# Binding the strand face of the unc-10 C2 domain

The C2 domain of Rab-3-interacting molecule unc-10, from Caenorhabditis elegans, presents a face of beta strands where hydrophobic side chains lie beside lysines, with more positive charge in the neighboring loops. A 92-residue minibinder covers this surface with its N-terminal loop and third helix. All structures and binding effects here are computed predictions, with no experimental measurements behind them.

Target sequence: VLGEIQIALMAGRSGIDVEIIKAKNLVVKPGVKVCPAPYVKVYLMEGKQCIAKAKTNAATKTTSPLFQQHLIFNDSPKKKTLQVTVLGDYGRMERKVFMGISQIRLEDLELGSQPLIGWY

Starting binder: ELAYFELERLKFNKNNKKENLKQLEKFFEEAKKELEKVKKERGLSDKEYQDLLFEIQQDVQDAKKKIEYSGGKGLSEDETDDIMIKIFTILQ

Predicted starting complex, target first:
Amino acid sequence: VLGEIQIALMAGRSGIDVEIIKAKNLVVKPGVKVCPAPYVKVYLMEGKQCIAKAKTNAATKTTSPLFQQHLIFNDSPKKKTLQVTVLGDYGRMERKVFMGISQIRLEDLELGSQPLIGWY
Amino acid sequence: ELAYFELERLKFNKNNKKENLKQLEKFFEEAKKELEKVKKERGLSDKEYQDLLFEIQQDVQDAKKKIEYSGGKGLSEDETDDIMIKIFTILQ
């Protein structure tokens, strides 16, 4: 079961702007009443190699978090893929969970100064 | 289909190499159990299972090297996320 994440993508001379806007319908372990605090880690991939990474701050504990955070990469979008992973943190003494992963092939998109907004 | 999985939070004691390596071994055992579930659920061949297990083993060995290079310190929170994401990607 997969949730969805809304992302705005822009590209220009300063590189790639990845805005993590919000997510919805994130999945928690059956039987667990407490939702983790979600955060998003983005890897900029060229082939199999991770050339840069960034992450959001943790959101409030909800399955529909709002992030509204920009992650900036000083790289061209050519031949690049974003790996977007949503993680949940239950706290210092608790498990971390993986809530979803998505890959966005930047090469397949026409990116410019106007944001390309989508759900993934 | 992505498999949901949980791992115990990796906790490392600064300047306690033995405990830090023990935590990493515990993490590997959990990841192996999840891979065995994936093998059953998706009907992986023995070769497919071994190839994925090898990838997990390599990622764990790389983490052990990072602990050794730091003088026995544990992984940072960022480095911990990186290995967990690598394992999750393998288990997808």

At the start, the binder's loop runs from target G100 and I101 toward K29 and R95. On helix 3, binder D78, D81 and D82 pair with target lysines, while binder M84, I85 and F88 gather around target F98. Each round makes substitutions in the parent, the best design so far.

## The N-terminal loop and the helices behind it

Round 1 tries E1Q, which is predicted to be neutral. The binder's first side chain loses its negative charge, but neither glutamate nor glutamine holds a steady contact with the target. The parent stays.

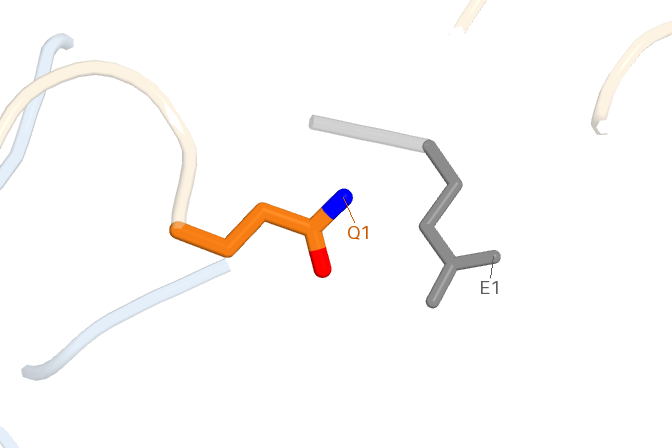
E1Q is overlaid on the new pose, old side chain gray and new orange, with no target residue (blue in close-ups) near enough to draw. The close-ups each come from a single predicted structure, whose polar contacts are dashed; only those that persist from model to model count as bonds in the text.

In round 2, E30W also ranks level with the parent. This helix 1 position makes no lasting target contact with either side chain. Binder L2 gains contact with target I5, and binder L7 with target F98, but the substitution is not kept.

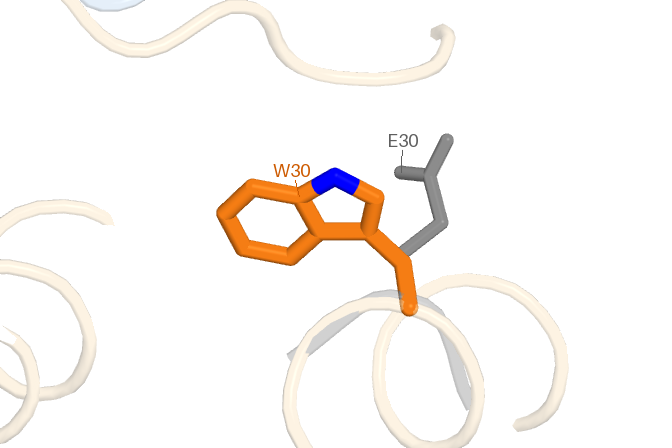
E30W is overlaid on the new pose, with no target residue in range.

Round 3 brings R9K, expected to make no real difference. The loop's arginine forms a salt bridge with target D89 and a hydrogen bond to the target G91 backbone, but also lies against positively charged target K96. Lysine gives up all of these, so lost attraction may offset relieved repulsion.

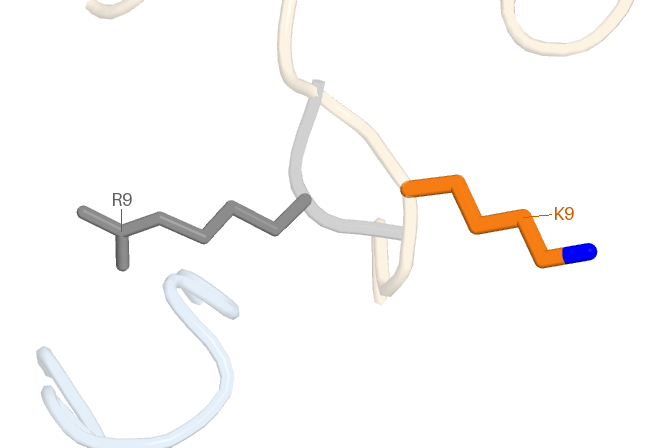
R9K is overlaid on the new pose, with no target residue close enough to show.

Round 4 combines E1Q/I83F, ranks far higher and becomes the parent. Binder Q1 now touches target L2, while position 83 on helix 3 has no steady target contact before or after. Binder L2 and R9 gain contacts with target I5 and F98, respectively, and binder E6 loses its salt bridge to target K29. Since E1Q alone is neutral, I83F seems to matter, by itself or together with Q1. The larger ring might alter the binder's own packing, though the contacts do not establish that.

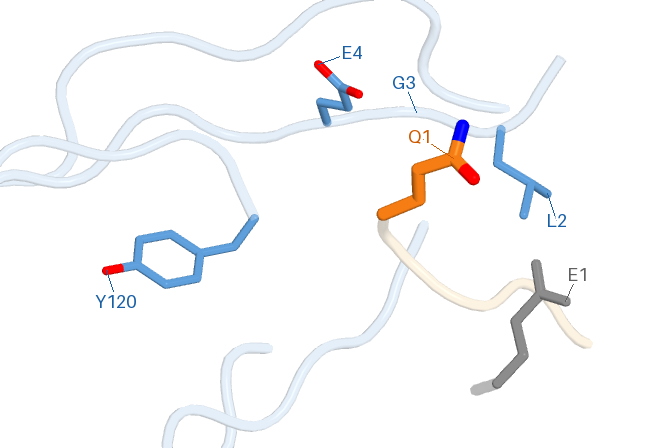
E1Q is overlaid on the new pose beside target L2, G3, E4 and Y120.

## Around target F98 and the basic loops

L2I/R9F, in round 5, is predicted to be neutral and is set aside. Binder L2 makes a backbone hydrogen bond with target G3 and nestles between strands. Isoleucine, branched closer to the backbone, loses that bond and the contacts with target I5, I101 and S102. Binder F9 meanwhile adds target L87 and V97, so gains and losses may cancel.

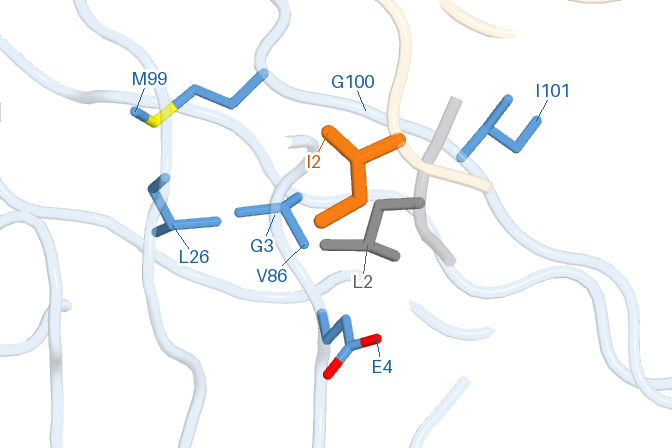
L2I appears among target G3, E4, V86, G100 and I101.

Round 6, A3L/F88I, ranks lower. Binder position 3 keeps its backbone hydrogen bond with target I101, and position 88 on helix 3 still meets target F98 and I101. The unchanged contacts do not explain the drop, and neither substitution can be singled out.

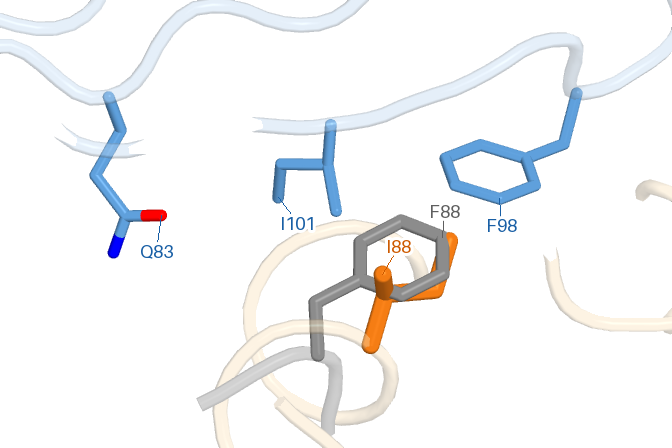
F88I is shown with target Q83, F98 and I101.

In round 7, E8F is expected to hurt. The loop's glutamate forms salt bridges with target K29 and R95, whereas phenylalanine only grazes target E94 and R95. The pose shifts, and the backbone hydrogen bond from binder A3 moves from target I101 to M99. The acid probably helps hold the loop in register.

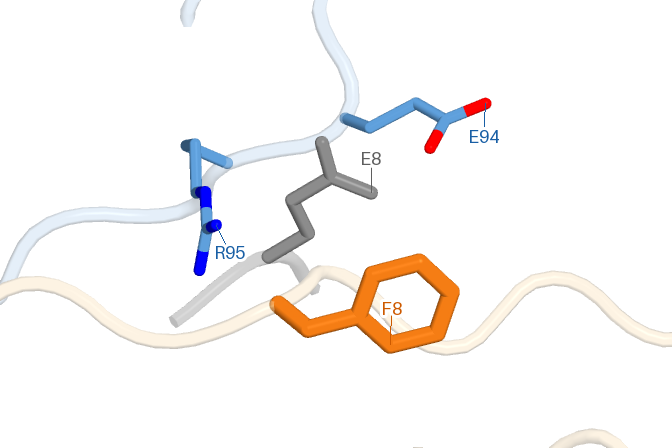
E8F is overlaid on the new pose near target E94 and R95.

Round 8 pairs E8L/I85R and is predicted to be strongly deleterious. Binder L8 forfeits the same salt bridges and merely brushes target K29. On helix 3, I85 rests against target Y43 and M45; arginine touches target Y43 and T85 and hydrogen bonds to target Q83. It also brings positive charge to a lysine-rich face, so both substitutions plausibly cost something.

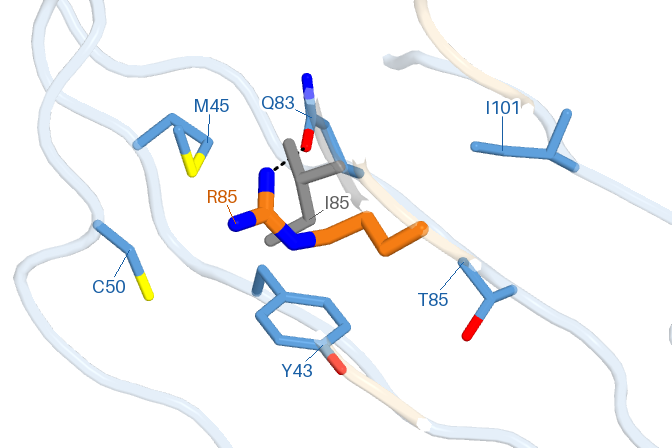
I85R is shown with target Y43, M45, Q83 and T85.

With R9L, round 9 ranks higher and supplies the next parent. Leucine keeps the backbone hydrogen bond to target K96 but loses arginine's packing against target K96 and F98. Binder Y4 and F5 now reach target F98, while binder M84 leaves it. Removing a positive charge beside target K96 may be the benefit, which would fit the lack of improvement with lysine.

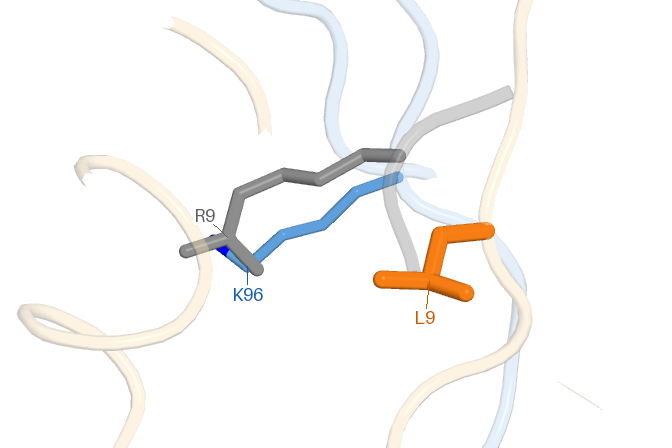
R9L is overlaid on the new pose next to target K96.

## Helix 2 and the loop along the strand

Round 10 introduces L52K, which is predicted to be beneficial and is carried forward. Neither side chain at this helix 2 position steadily contacts the target, so the effect appears indirect. Binder L9 settles against target K96, V97 and F98, while binder L7 loses a backbone hydrogen bond with target F98. These mixed changes leave the cause unclear.

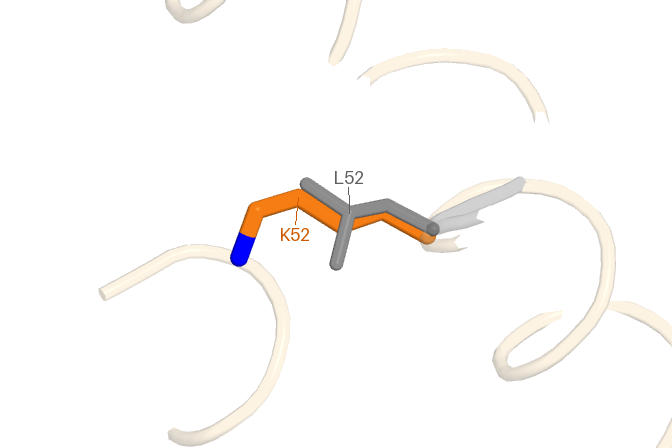
L52K is overlaid on the new pose, with no target residue nearby to draw.

Y4K/L9R ranks lower in round 11. Binder Y4 lies against target V27, F98 and M99, which lysine only skims. Arginine at binder position 9 retains target K96 but lets go of V97 and F98. Both substitutions put positive charge against largely nonpolar surface, a likely mismatch, though their shares cannot be separated.

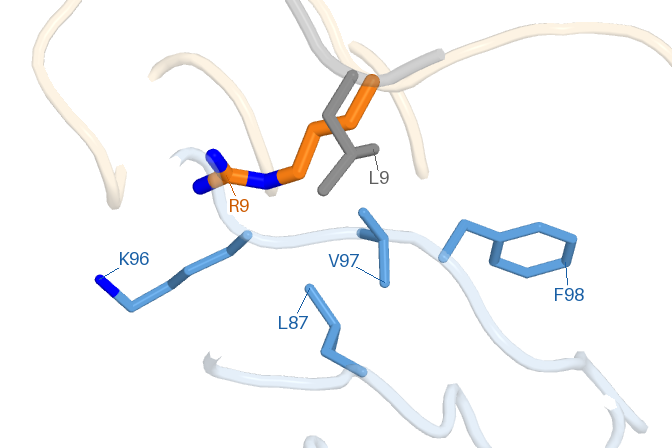
L9R appears with target L87, K96, V97 and F98.

## Helix 3 and the loop on their shared surface

Round 12 tests D81L/F88E, a pair expected to hurt badly. Binder D81 has salt bridges to target K41 and K96, and leucine trades them for packing against target L87, K96 and F98. Glutamate at binder position 88 keeps target I101 but loses the aromatic contact with target F98. Together, the changes suggest that helix 3 needs its acidic and hydrophobic groups in the parent's arrangement.

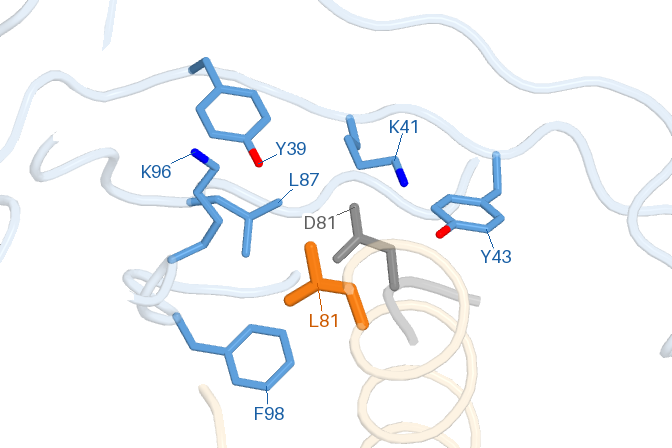
D81L is shown among target Y39, K41, L87, K96 and F98.

In round 13, Q1V is predicted to be deleterious. Valine touches target L2 and E4 just as glutamine does, so the local contacts offer little explanation. Farther along the loop, binder L9 loses its packing against target K96, V97 and F98 as binder E6, L7 and E8 gain contacts. That rearrangement may contribute.

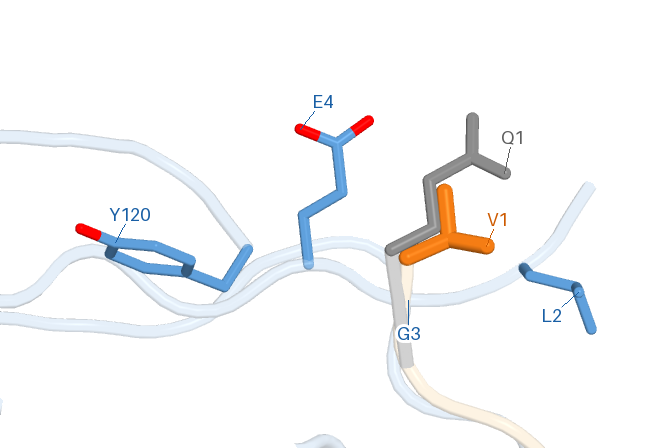
Q1V sits beside target L2, G3, E4 and Y120.

Round 14, Y4F/L9F, ranks far lower. Without the hydroxyl, binder residue 4 loses target V27 and M99 and scarcely reaches F98. Binder F9 exchanges target V97 for L87 and gains a backbone hydrogen bond to target R95. The salt bridges from binder E8 to target K29 and binder E55 to target K48 also disappear. F9 appears in a neutral pair earlier, but on a different parent, so Y4F cannot take the blame alone.

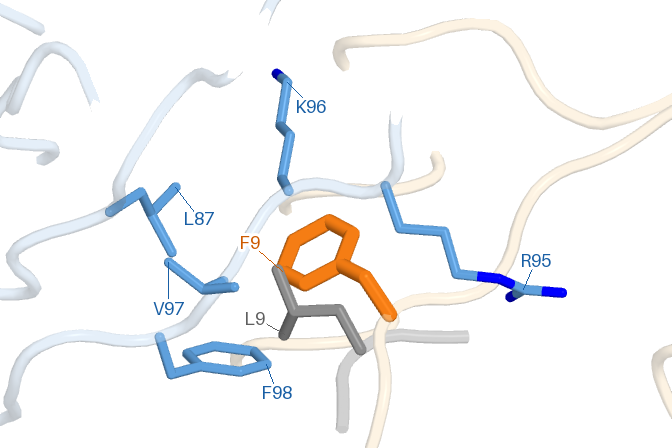
L9F is shown with target L87, R95, K96, V97 and F98.

L9E/T89S, in round 15, is expected to hurt. Binder E9 makes a backbone hydrogen bond with target K96, but forms no salt bridge and loses target V97. On helix 3, serine gives up threonine's contact with target Q83 and only brushes target Q103. Binder Y4 and F5 also leave target F98, so thinner packing is a plausible cause.

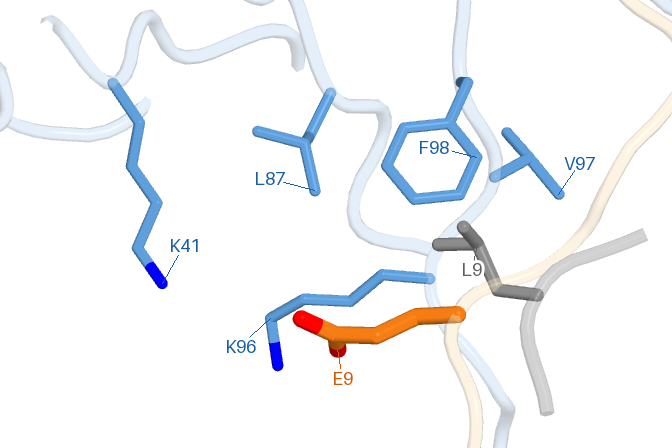
L9E appears with target K41, L87, K96, V97 and F98.

Round 16 makes E77F, which ranks lower. This helix 3 residue stays against target K96 and gains a backbone hydrogen bond to it, but the salt bridge is gone. Binder L9 also loses target F98, and binder E55 its pairing with target K48. The ring seems a poor replacement for a complementary charge.

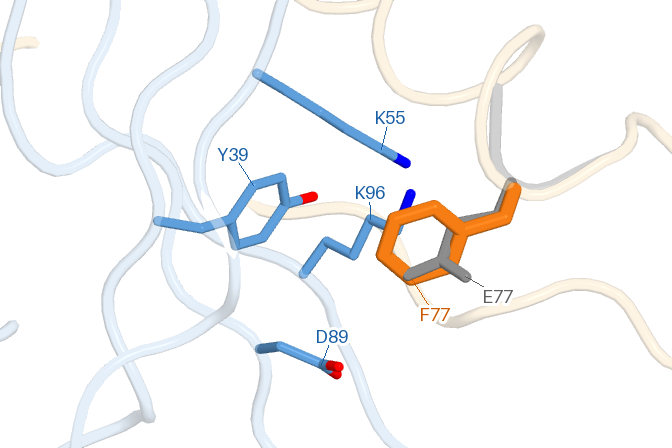
E77F is overlaid on the new pose with target Y39, K55, D89 and K96.

## The whole interface

The best design is the parent from round 10, carrying E1Q/R9L/L52K/I83F. It ranks far higher than the start, and its interface is predicted with confidence.

Final binder: QLAYFELELLKFNKNNKKENLKQLEKFFEEAKKELEKVKKERGLSDKEYQDKLFEIQQDVQDAKKKIEYSGGKGLSEDETDDFMIKIFTILQ

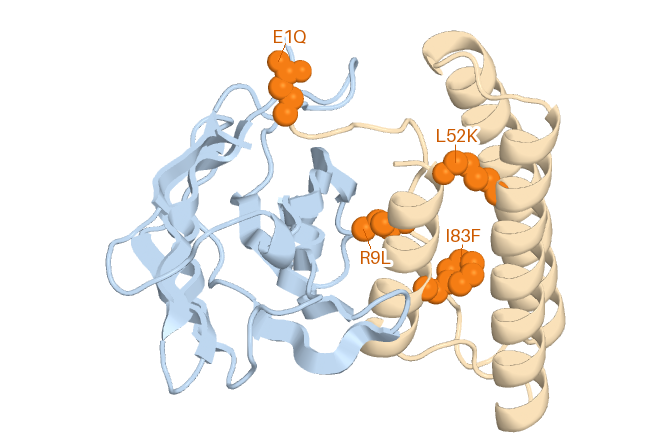
The final complex shows the target in pale blue and the binder in pale orange, with side chains that differ from the start as orange spheres.

The predictions favor a binder loop that follows the target's strands, with backbone hydrogen bonds from binder L2 and A3 to target G3 and I101. Within that loop, they prefer glutamine to valine at position 1, an acid at 8 for target K29 and R95, and leucine at 9 beside target K96, V97 and F98. Tyrosine at binder position 4 also looks worth keeping, although it is only changed in pairs.

On helix 3, the favored pattern places acids at binder positions 77, 78, 81 and 82, facing target K41, K53 and K96. Hydrophobic binder I85 and F88 then cover target Y43, T85, F98 and I101. Binder K52 and F83 belong to the best design despite making no steady target contact.

The modelled results argue against replacing salt-bridging acids with hydrophobic residues, and against charging the binder's packing positions 4, 9, 85 and 88, though much of that evidence comes from paired substitutions.